User: What surface does this nanobody cover on its target, a polymerase beta nucleotidyltransferase domain-containing protein from the Parcubacteria group?

Target sequence: MTLEELKYKTKPVFDKYRIKYAGVFGSFARGEEKKDSDMDIMIDYHRPFSLLDLIGLENALKDLLQKKVDIVTENGASKYMKSGMLKDLKVFYGSR

Starting nanobody: EVQLVESGGGLVQAGGSLRLSCVASGITSGLRAMAWYRQPPGNERDWVATIVSRLLLYADSVKGRFTVSRDNAKNTLYLQMNSLEPEDTATYYCWDIVRDIWGQGTLVTVSS

Here is the predicted structure of the unmutated complex.
């Protein structure tokens, strides 16, 4: 799946949740993903944005992409060694 | 060999209603994530509606007038179009987002 395909499939859902940007990182961003690999996605969003919104977003992306999606928010990225994740980051929706 | 076939298009006067159907054949697992797009004459395809998980999503131009739904027992996606306007004139396509398969389209013409 290309980034253009990913953008095209996900845009209405990201618009719904008022997402500022979304990008892939990890193995998918490096072209090293396996068939059953999780997709790692970093987002930022406009307020308001609740935990229920995050869960709804994850569920919709899972159904759209037929893979498990691990979402990391920009504010939470420091817990995941943010500098390494940002090196690989490929934005496919919005702009950072 | 999965195929999507749209139907229900036609000529209708402004203010009228149509229901479009999109029947999926060659599918055994149901319709999970589906969308409607439309292509006005001489223009690019525009998003109309998406149904995924518990979400029903609509373009601003059709909110309150169009309703997307599905019947998984019949492998059929529907678009109920009410209060039609001449600007709704287009070829309407259904899209199976998961399988990345498009139908061939059904023409809707709204006259004033």
């Amino acid at each position: 799946m290309t980034l253009e395909e990913l953008k095209y499939k996900t845009k209405p859902v990201f618009d719904k949740y008022r997402i500022k940007y979304a990008g892939v990182f990890g193995s998918f961003a490096r072209g090293e993903e396996k068939k059953d690999s999780d997709m790692d996605i970093m987002i930022d969003y406009h307020r308001p944005f609740s935990l229920l919104d995050l869960i709804g977003l994850e569920n919709a992306l899972k159904d759209l992409l037929q893979k498990k999606v691990d979402i990391v928010t920009e504010n939470g990225a420091s817990k995941y060694m943010k500098s390494g994740m940002l090196k690989d980051l490929k934005v496919f929706y919005g702009s950072r | 060999e999965v195929q999507l076939v749209e139907s229900g298009g036609g000529l209708v006067q402004a203010g009228g209603s149509l229901r479009l159907s999109c029947v999926a054949s060659g599918i055994t697992s149901g319709l999970r994530a589906m969308a409607w797009y439309r292509q006005p004459p001489g223009n690019e395809r525009d998003w109309v509606a998406t149904i995924v998980s518990r979400l029903l999503l609509y373009a601003d131009s059709v909110k309150g007038r169009f309703t997307v739904s599905r019947d998984n027992a019949k492998n059929t996606l529907y678009l109920q179009m009410n209060s039609l306007e001449p600007e709704d004139t287009a070829t309407y396509y259904c899209w199976d987002i998961v399988r990345d398969i498009w139908g061939q389209g059904t023409l809707v013409t709204v006259s004033s």

Reply: It covers a mostly helical patch. One target stretch supplies E5, Y8, K9, P12, V13, K16 and Y17, and another supplies N59, A60, D63 and L64, with Q66 in a loop. Numbering runs sequentially along each chain, without an antibody scheme. All structures and binding outcomes here are computer predictions, not measurements.

User: Where does the starting binder touch it?

Reply: In CDR1, binder R32 forms a salt bridge with target D63 and a hydrogen bond with Q66, while A33 rests on target L64. In CDR2, V52 meets target L64, S53 hydrogen-bonds to D63, L55 lies against Y17, and L57 covers P12, V13 and K16.

In CDR3, W95 contacts target Y8 and K9, I97 meets K9 and L64, V98 touches Q66, and D100 sits near the like-charged E5. Framework Y37 and W102 lean on target Y8, and framework W47 on P12.

User: What does S53A+R54G in the binder's CDR2 do?

Reply: It is expected to enhance affinity, and becomes the running best. Binder A53 gives up the serine hydroxyl but packs against target A60 and D63, with a backbone hydrogen bond to D63. Binder V52 also reaches D63, while R32 loses its salt bridge. A methyl group may suit this spot, though position 54, without steady contact before or after, could also contribute.

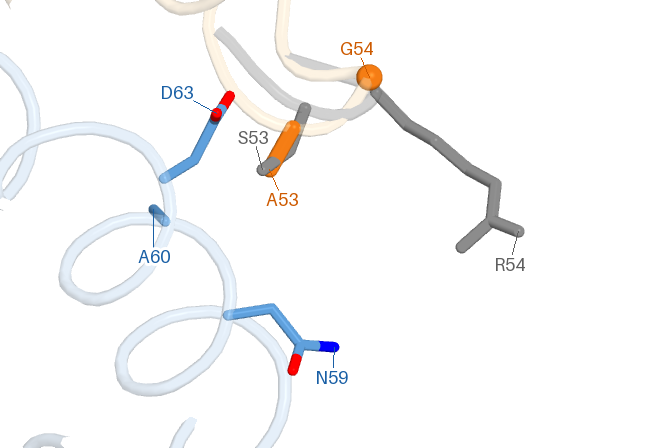
S53A+R54G beside target N59, A60 and D63, with old side chains gray, new ones orange and target residues blue. Throughout, dashed lines are the polar contacts of just the one model drawn; the description keeps to bonds found in a majority of the models.

User: What about A33R+V98Y, in CDR1 and CDR3?

Reply: This mutant scores far below the running best. Binder A33 rests on target L64 and V98 on Q66, but with the replacements the model finds no reliable pose. Both are much larger, so crowding is plausible, and arginine also brings a charge toward a hydrophobic leucine.

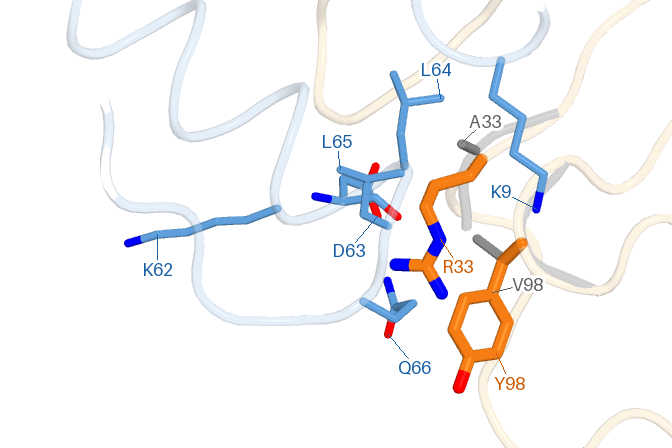
A33R+V98Y overlaid on the earlier pose, near target K9, D63, L64 and Q66.

User: And tyrosines in CDR1 and CDR2, with R32Y+V52Y?

Reply: The calculation strongly disfavors them, and the binder's placement becomes uncertain. In the running best, binder R32 lies against target Q66, and V52 nestles among A60, D63 and L64. An aromatic ring may not fit where the compact valine does.

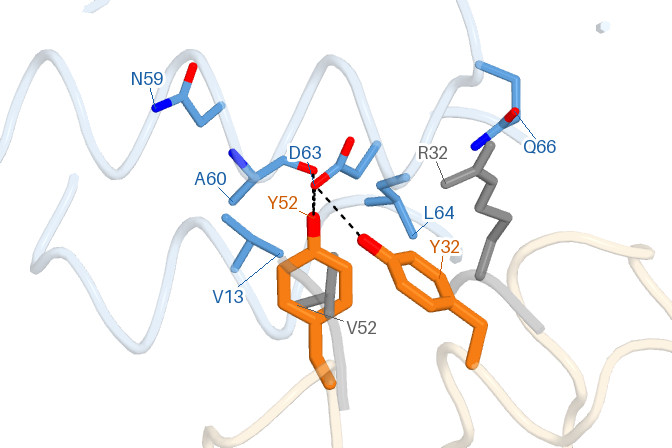
R32Y+V52Y with target A60, D63, L64 and Q66.

User: How does R32G+I97P fare?

Reply: It is predicted to diminish binding sharply, leaving no dependable pose. Glycine removes the binder side chain that meets target Q66. Binder I97 packs on target K9 and L64 and hydrogen-bonds to K9 through its backbone. Proline has no backbone NH and restricts the loop, so it might upset that arrangement.

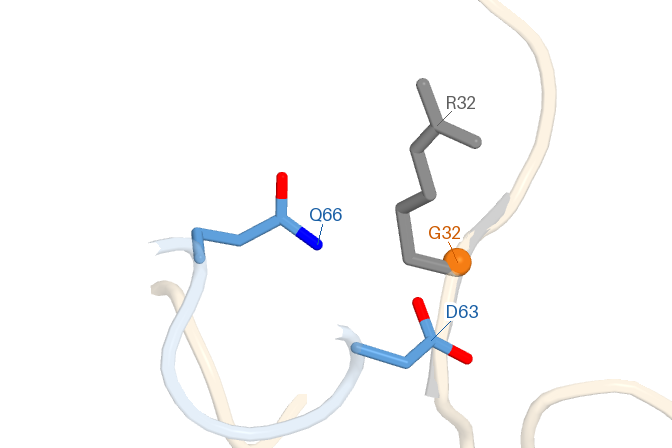
R32G overlaid on the earlier pose, beside target D63 and Q66.

User: What happens with R32K+L56E?

Reply: Predicted affinity is about unchanged, so the running best stays. Binder K32 keeps the positive charge and hydrogen-bonds to target Q66, where arginine simply packs. Position 56 in CDR2 has no lasting target contact as leucine or glutamate, which may be why a charge is tolerated there.

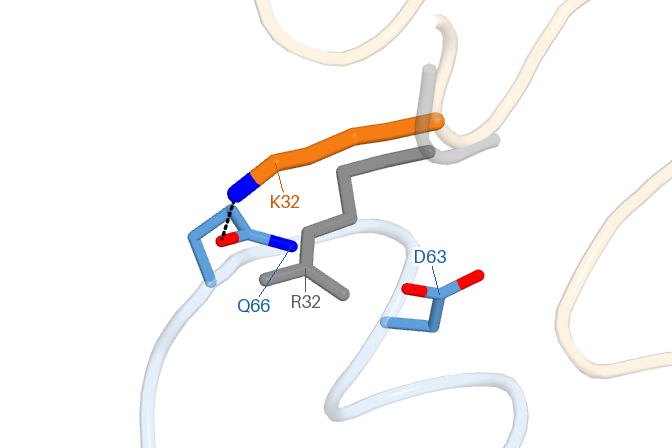
R32K beside target D63 and Q66.

User: What does A53V+L55F do to CDR2?

Reply: It underperforms badly in silico, and no clear pose emerges. Binder A53 sits against target A60 and D63, possibly too closely for a branched valine. Phenylalanine keeps position 55 hydrophobic, but its ring may not fit against target Y17 as leucine does.

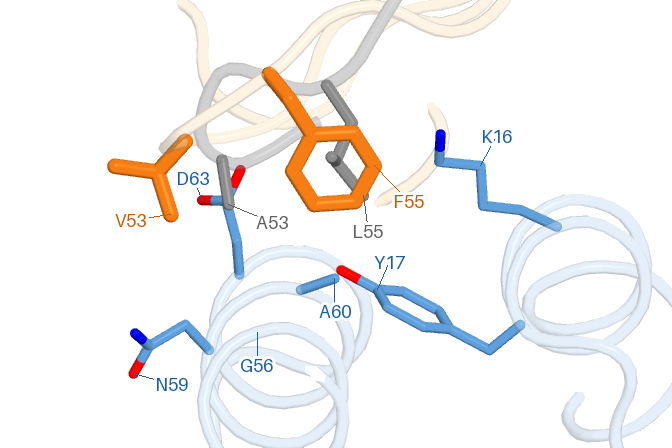
A53V+L55F near target K16, Y17, A60 and D63.

User: And A33L+V98H?

Reply: A large drop in affinity is expected. The binder's contacts from A33 to target L64 and from V98 to Q66 give way to an unresolved pose. Leucine is uncharged, so if position 33 is responsible, size would explain this and the arginine result alike. Position 98 grows in both mutants too, however.

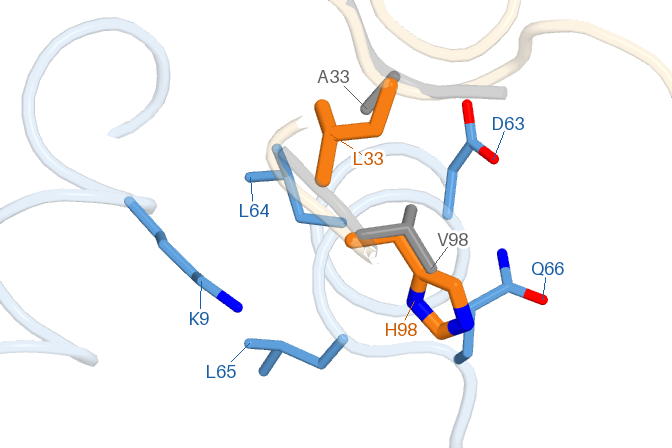
A33L+V98H overlaid on the earlier pose, near target K9, D63, L64 and Q66.

User: How about A33K+L55F?

Reply: The pair scores well below the running best, without a trustworthy pose. A long, charged lysine replaces the binder's methyl group beside target L64, and a ring replaces the leucine against Y17. Position 98 is untouched, but L55F still prevents pinning the loss on position 33.

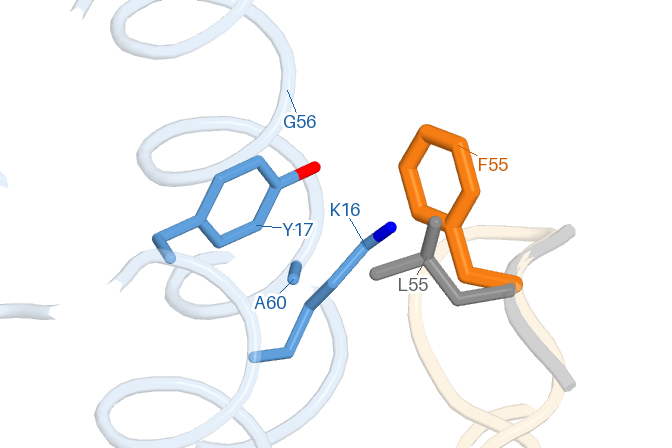
L55F overlaid on the earlier pose, near target K16, Y17 and A60.

User: What comes of A53G+W95V, in CDR2 and CDR3?

Reply: Binding is predicted to diminish greatly. Binder G53 only grazes target D63, losing alanine's packing and backbone hydrogen bond. Binder V95 makes no steady contact where tryptophan covers target Y8 and K9. The salt bridge from binder R32 to D63 returns, but apparently cannot make up for the lost packing.

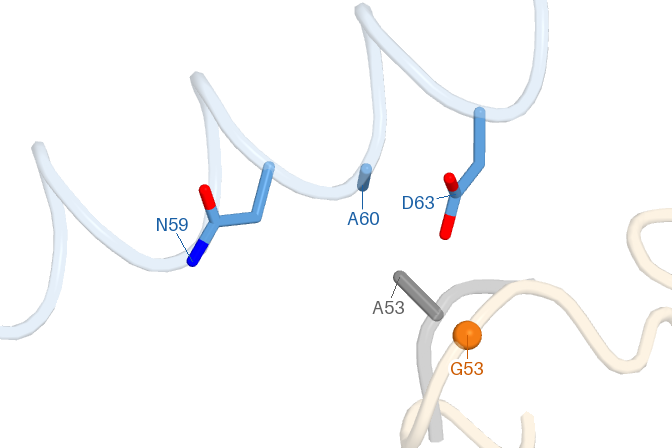
A53G beside target N59, A60 and D63.

User: And A53V+L57P?

Reply: It is heavily disfavored by the calculation, which cannot settle on a pose. Valine again adds bulk beside target A60 and D63. Proline shortens the binder side chain that spans target P12, V13 and K16, and may distort the backbone. Either could be responsible.

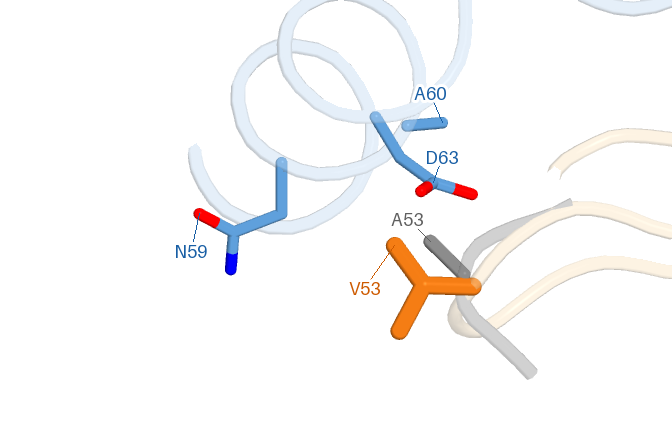
A53V beside target N59, A60 and D63.

User: What does R32K+V98A give?

Reply: It outperforms the running best in silico and takes its place. Binder K32 and A98 both keep their predecessors' contact with target Q66, while A53 stops packing on D63, so the contacts do not explain the gain. R32K makes little difference alongside L56E, which hints at the smaller residue at 98 without isolating it.

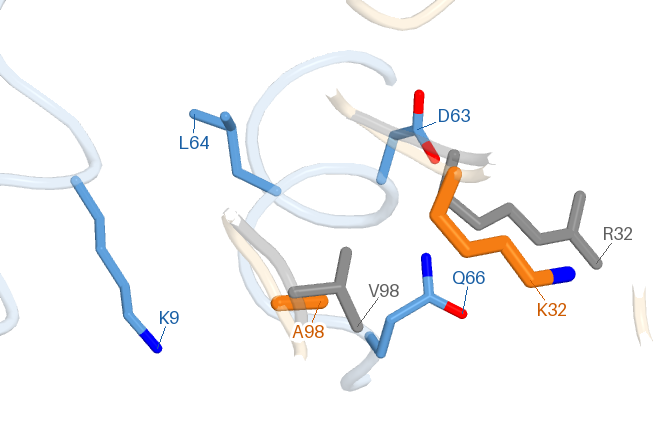
R32K+V98A with target K9, D63, L64 and Q66.

User: On that background, what about A33L+L57D?

Reply: This is expected to reduce affinity severely, and the pose is left in doubt. Binder A33 now touches target D63 as well as L64, perhaps leaving little room for leucine. Aspartate at 57 could in principle pair with target K16, but it puts a charge against nonpolar P12 and V13.

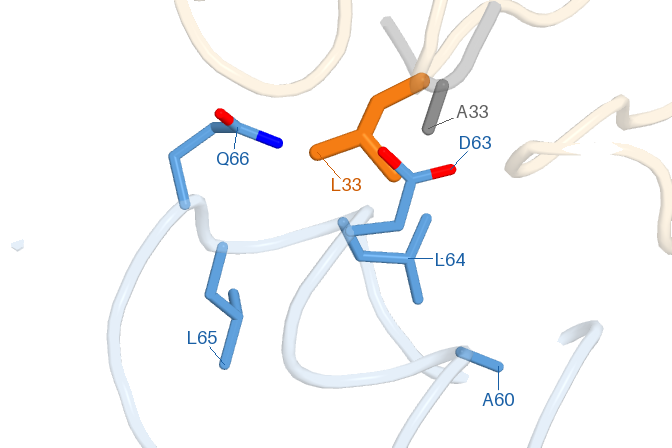
A33L overlaid on the earlier pose, near target A60, D63, L64 and Q66.

User: How does G30R+A98G, in CDR1 and CDR3, turn out?

Reply: It is predicted to boost binding and is carried forward as the running best. Binder position 30 has no steady contact either way. G98 just brushes target K9, D63, L64 and Q66, where alanine packs on Q66, and binder K32 gains contact with D63. Glycine may let CDR3 settle more comfortably, though an indirect effect of R30 remains possible.

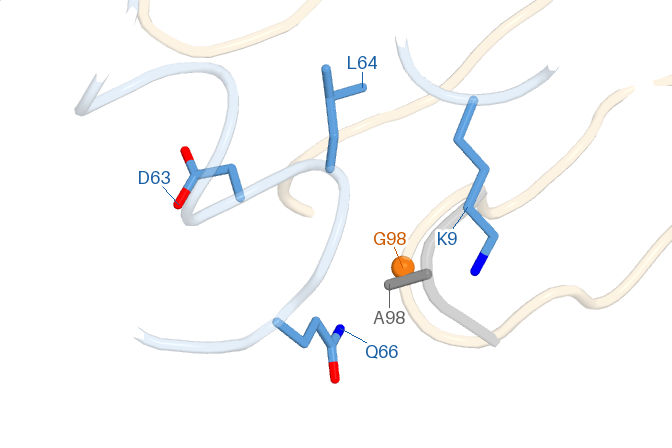
A98G with target K9, D63, L64 and Q66.

User: What about L57P+D100N?

Reply: The mutant falls far below the running best in the calculation. Binder P57 still meets target P12 and K16 but loses V13. Asparagine at 100 removes the like charge near target E5, yet only skims E5 and K9, whereas aspartate packs on K9. Thinner packing at either site may outweigh any relief from repulsion.

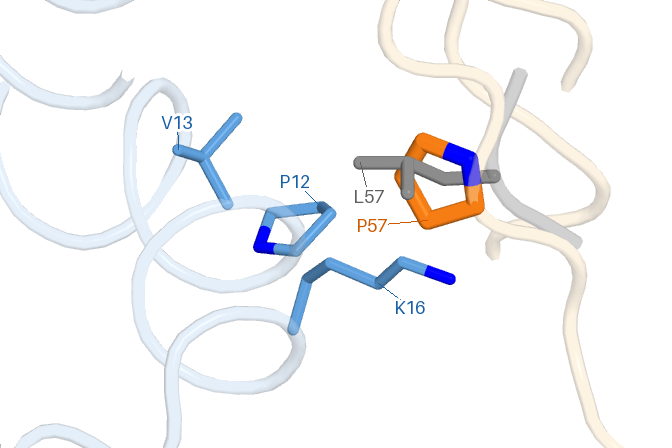
L57P against target P12, V13 and K16.

User: And A33I+L55Q?

Reply: It underperforms by a wide margin in silico, with no convincing pose. Isoleucine adds branched bulk to the binder beside target D63 and L64, and glutamine puts a polar group where leucine lies on Y17. Both crowding and lost hydrophobic contact are plausible.

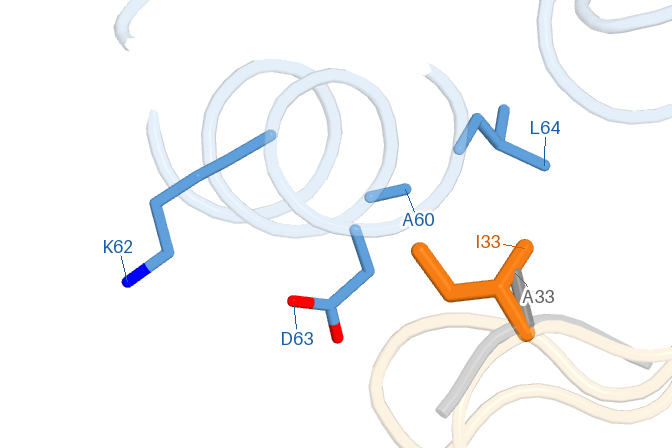
A33I overlaid on the earlier pose, near target A60, D63 and L64.

User: What does L57E+R99N do?

Reply: Predicted binding diminishes steeply, and the model cannot place the binder reliably. R99, in the binder's CDR3, has only a glancing contact with target Q66, so position 57 is the likelier cause. Like aspartate, glutamate seems a poor cover for target P12 and V13, despite the nearby K16.

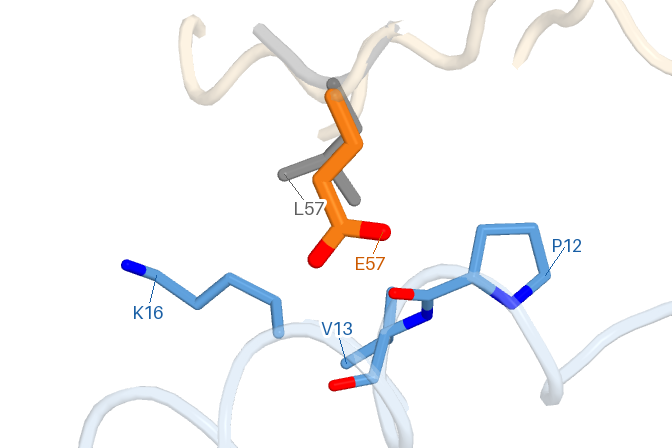
L57E overlaid on the earlier pose, against target P12, V13 and K16.

User: How about L57I+W95F?

Reply: It scores below the running best. Binder I57 keeps leucine's contacts with target P12, V13 and K16. F95 packs on target Y8 instead of K9, and binder D100 likewise trades its K9 contact for a hydrogen bond to Y8. Reduced packing around K9 may be the cost, although isoleucine's different shape could matter too.

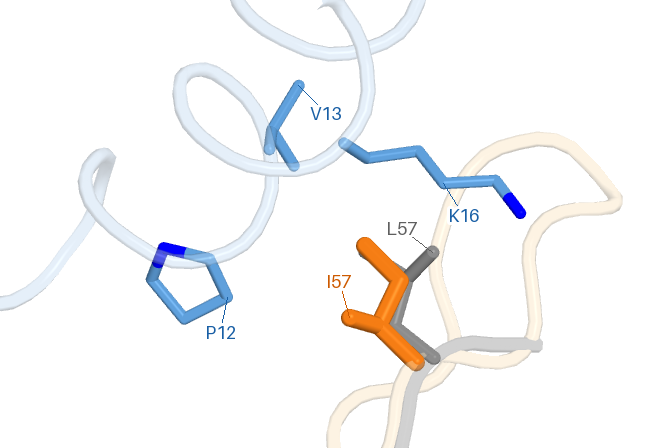
L57I against target P12, V13 and K16.

User: And V52I+D100W?

Reply: The calculation disfavors it strongly and yields no firm pose. Isoleucine enlarges the binder residue resting on target A60 and L64. Tryptophan removes the negative charge near target E5 but adds a large ring beside K9. Either might overfill its site.

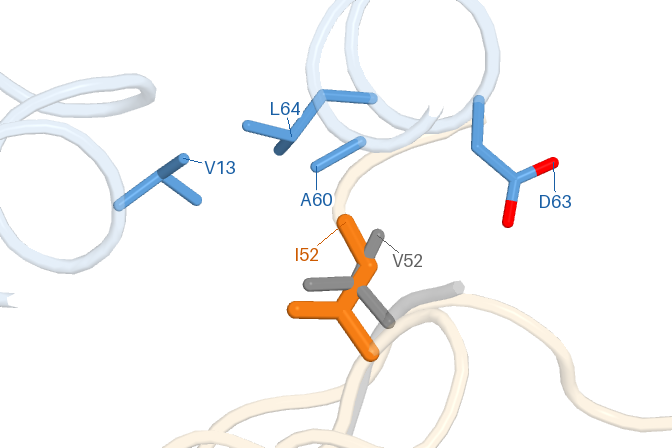
V52I with target V13, A60, D63 and L64.

User: Which design comes out best overall?

Reply: The one carrying G30R+R32K+S53A+R54G+V98G. It scores far above the start, and its predicted interface is confident.

Final sequence: EVQLVESGGGLVQAGGSLRLSCVASGITSRLKAMAWYRQPPGNERDWVATIVAGLLLYADSVKGRFTVSRDNAKNTLYLQMNSLEPEDTATYYCWDIGRDIWGQGTLVTVSS

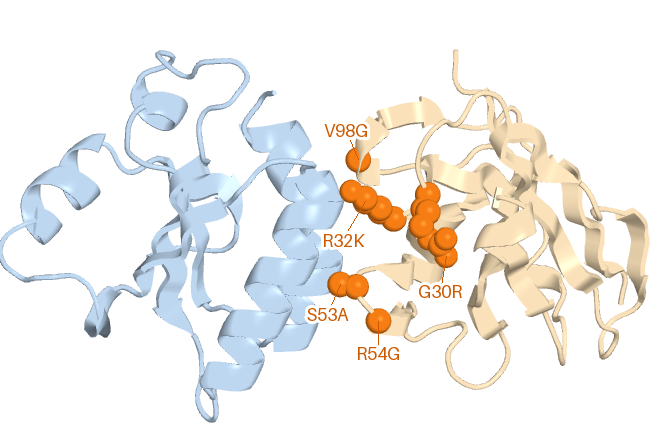
The final complex, with the target pale blue, the binder pale orange and side chains that differ from the start as orange spheres.

User: So what does this target want from a binder?

Reply: The predictions favor close, largely hydrophobic packing, though the paired mutations make each position's preference an inference. Around target N59, A60, D63 and L64, they favor compact binder residues: alanine at 33 and 53 and valine at 52, with lysine at 32 reaching D63. Near target Q66, the best designs have alanine or glycine at binder position 98.

On the other stretch, they favor binder L55 against target Y17, L57 across P12, V13 and K16, and W47 on P12. Target K9 is held by binder W95, D100 and I97, whose backbone supplies a hydrogen bond.

The predictions argue against added bulk at binder positions 33, 52, 53 and 98, acidic residues at 57, proline at 57 or 97, and replacing L55 or shrinking W95. Neither mutant that removes the like charge between binder D100 and target E5 is favored, so preserving fit appears to matter more here than tidying up charges.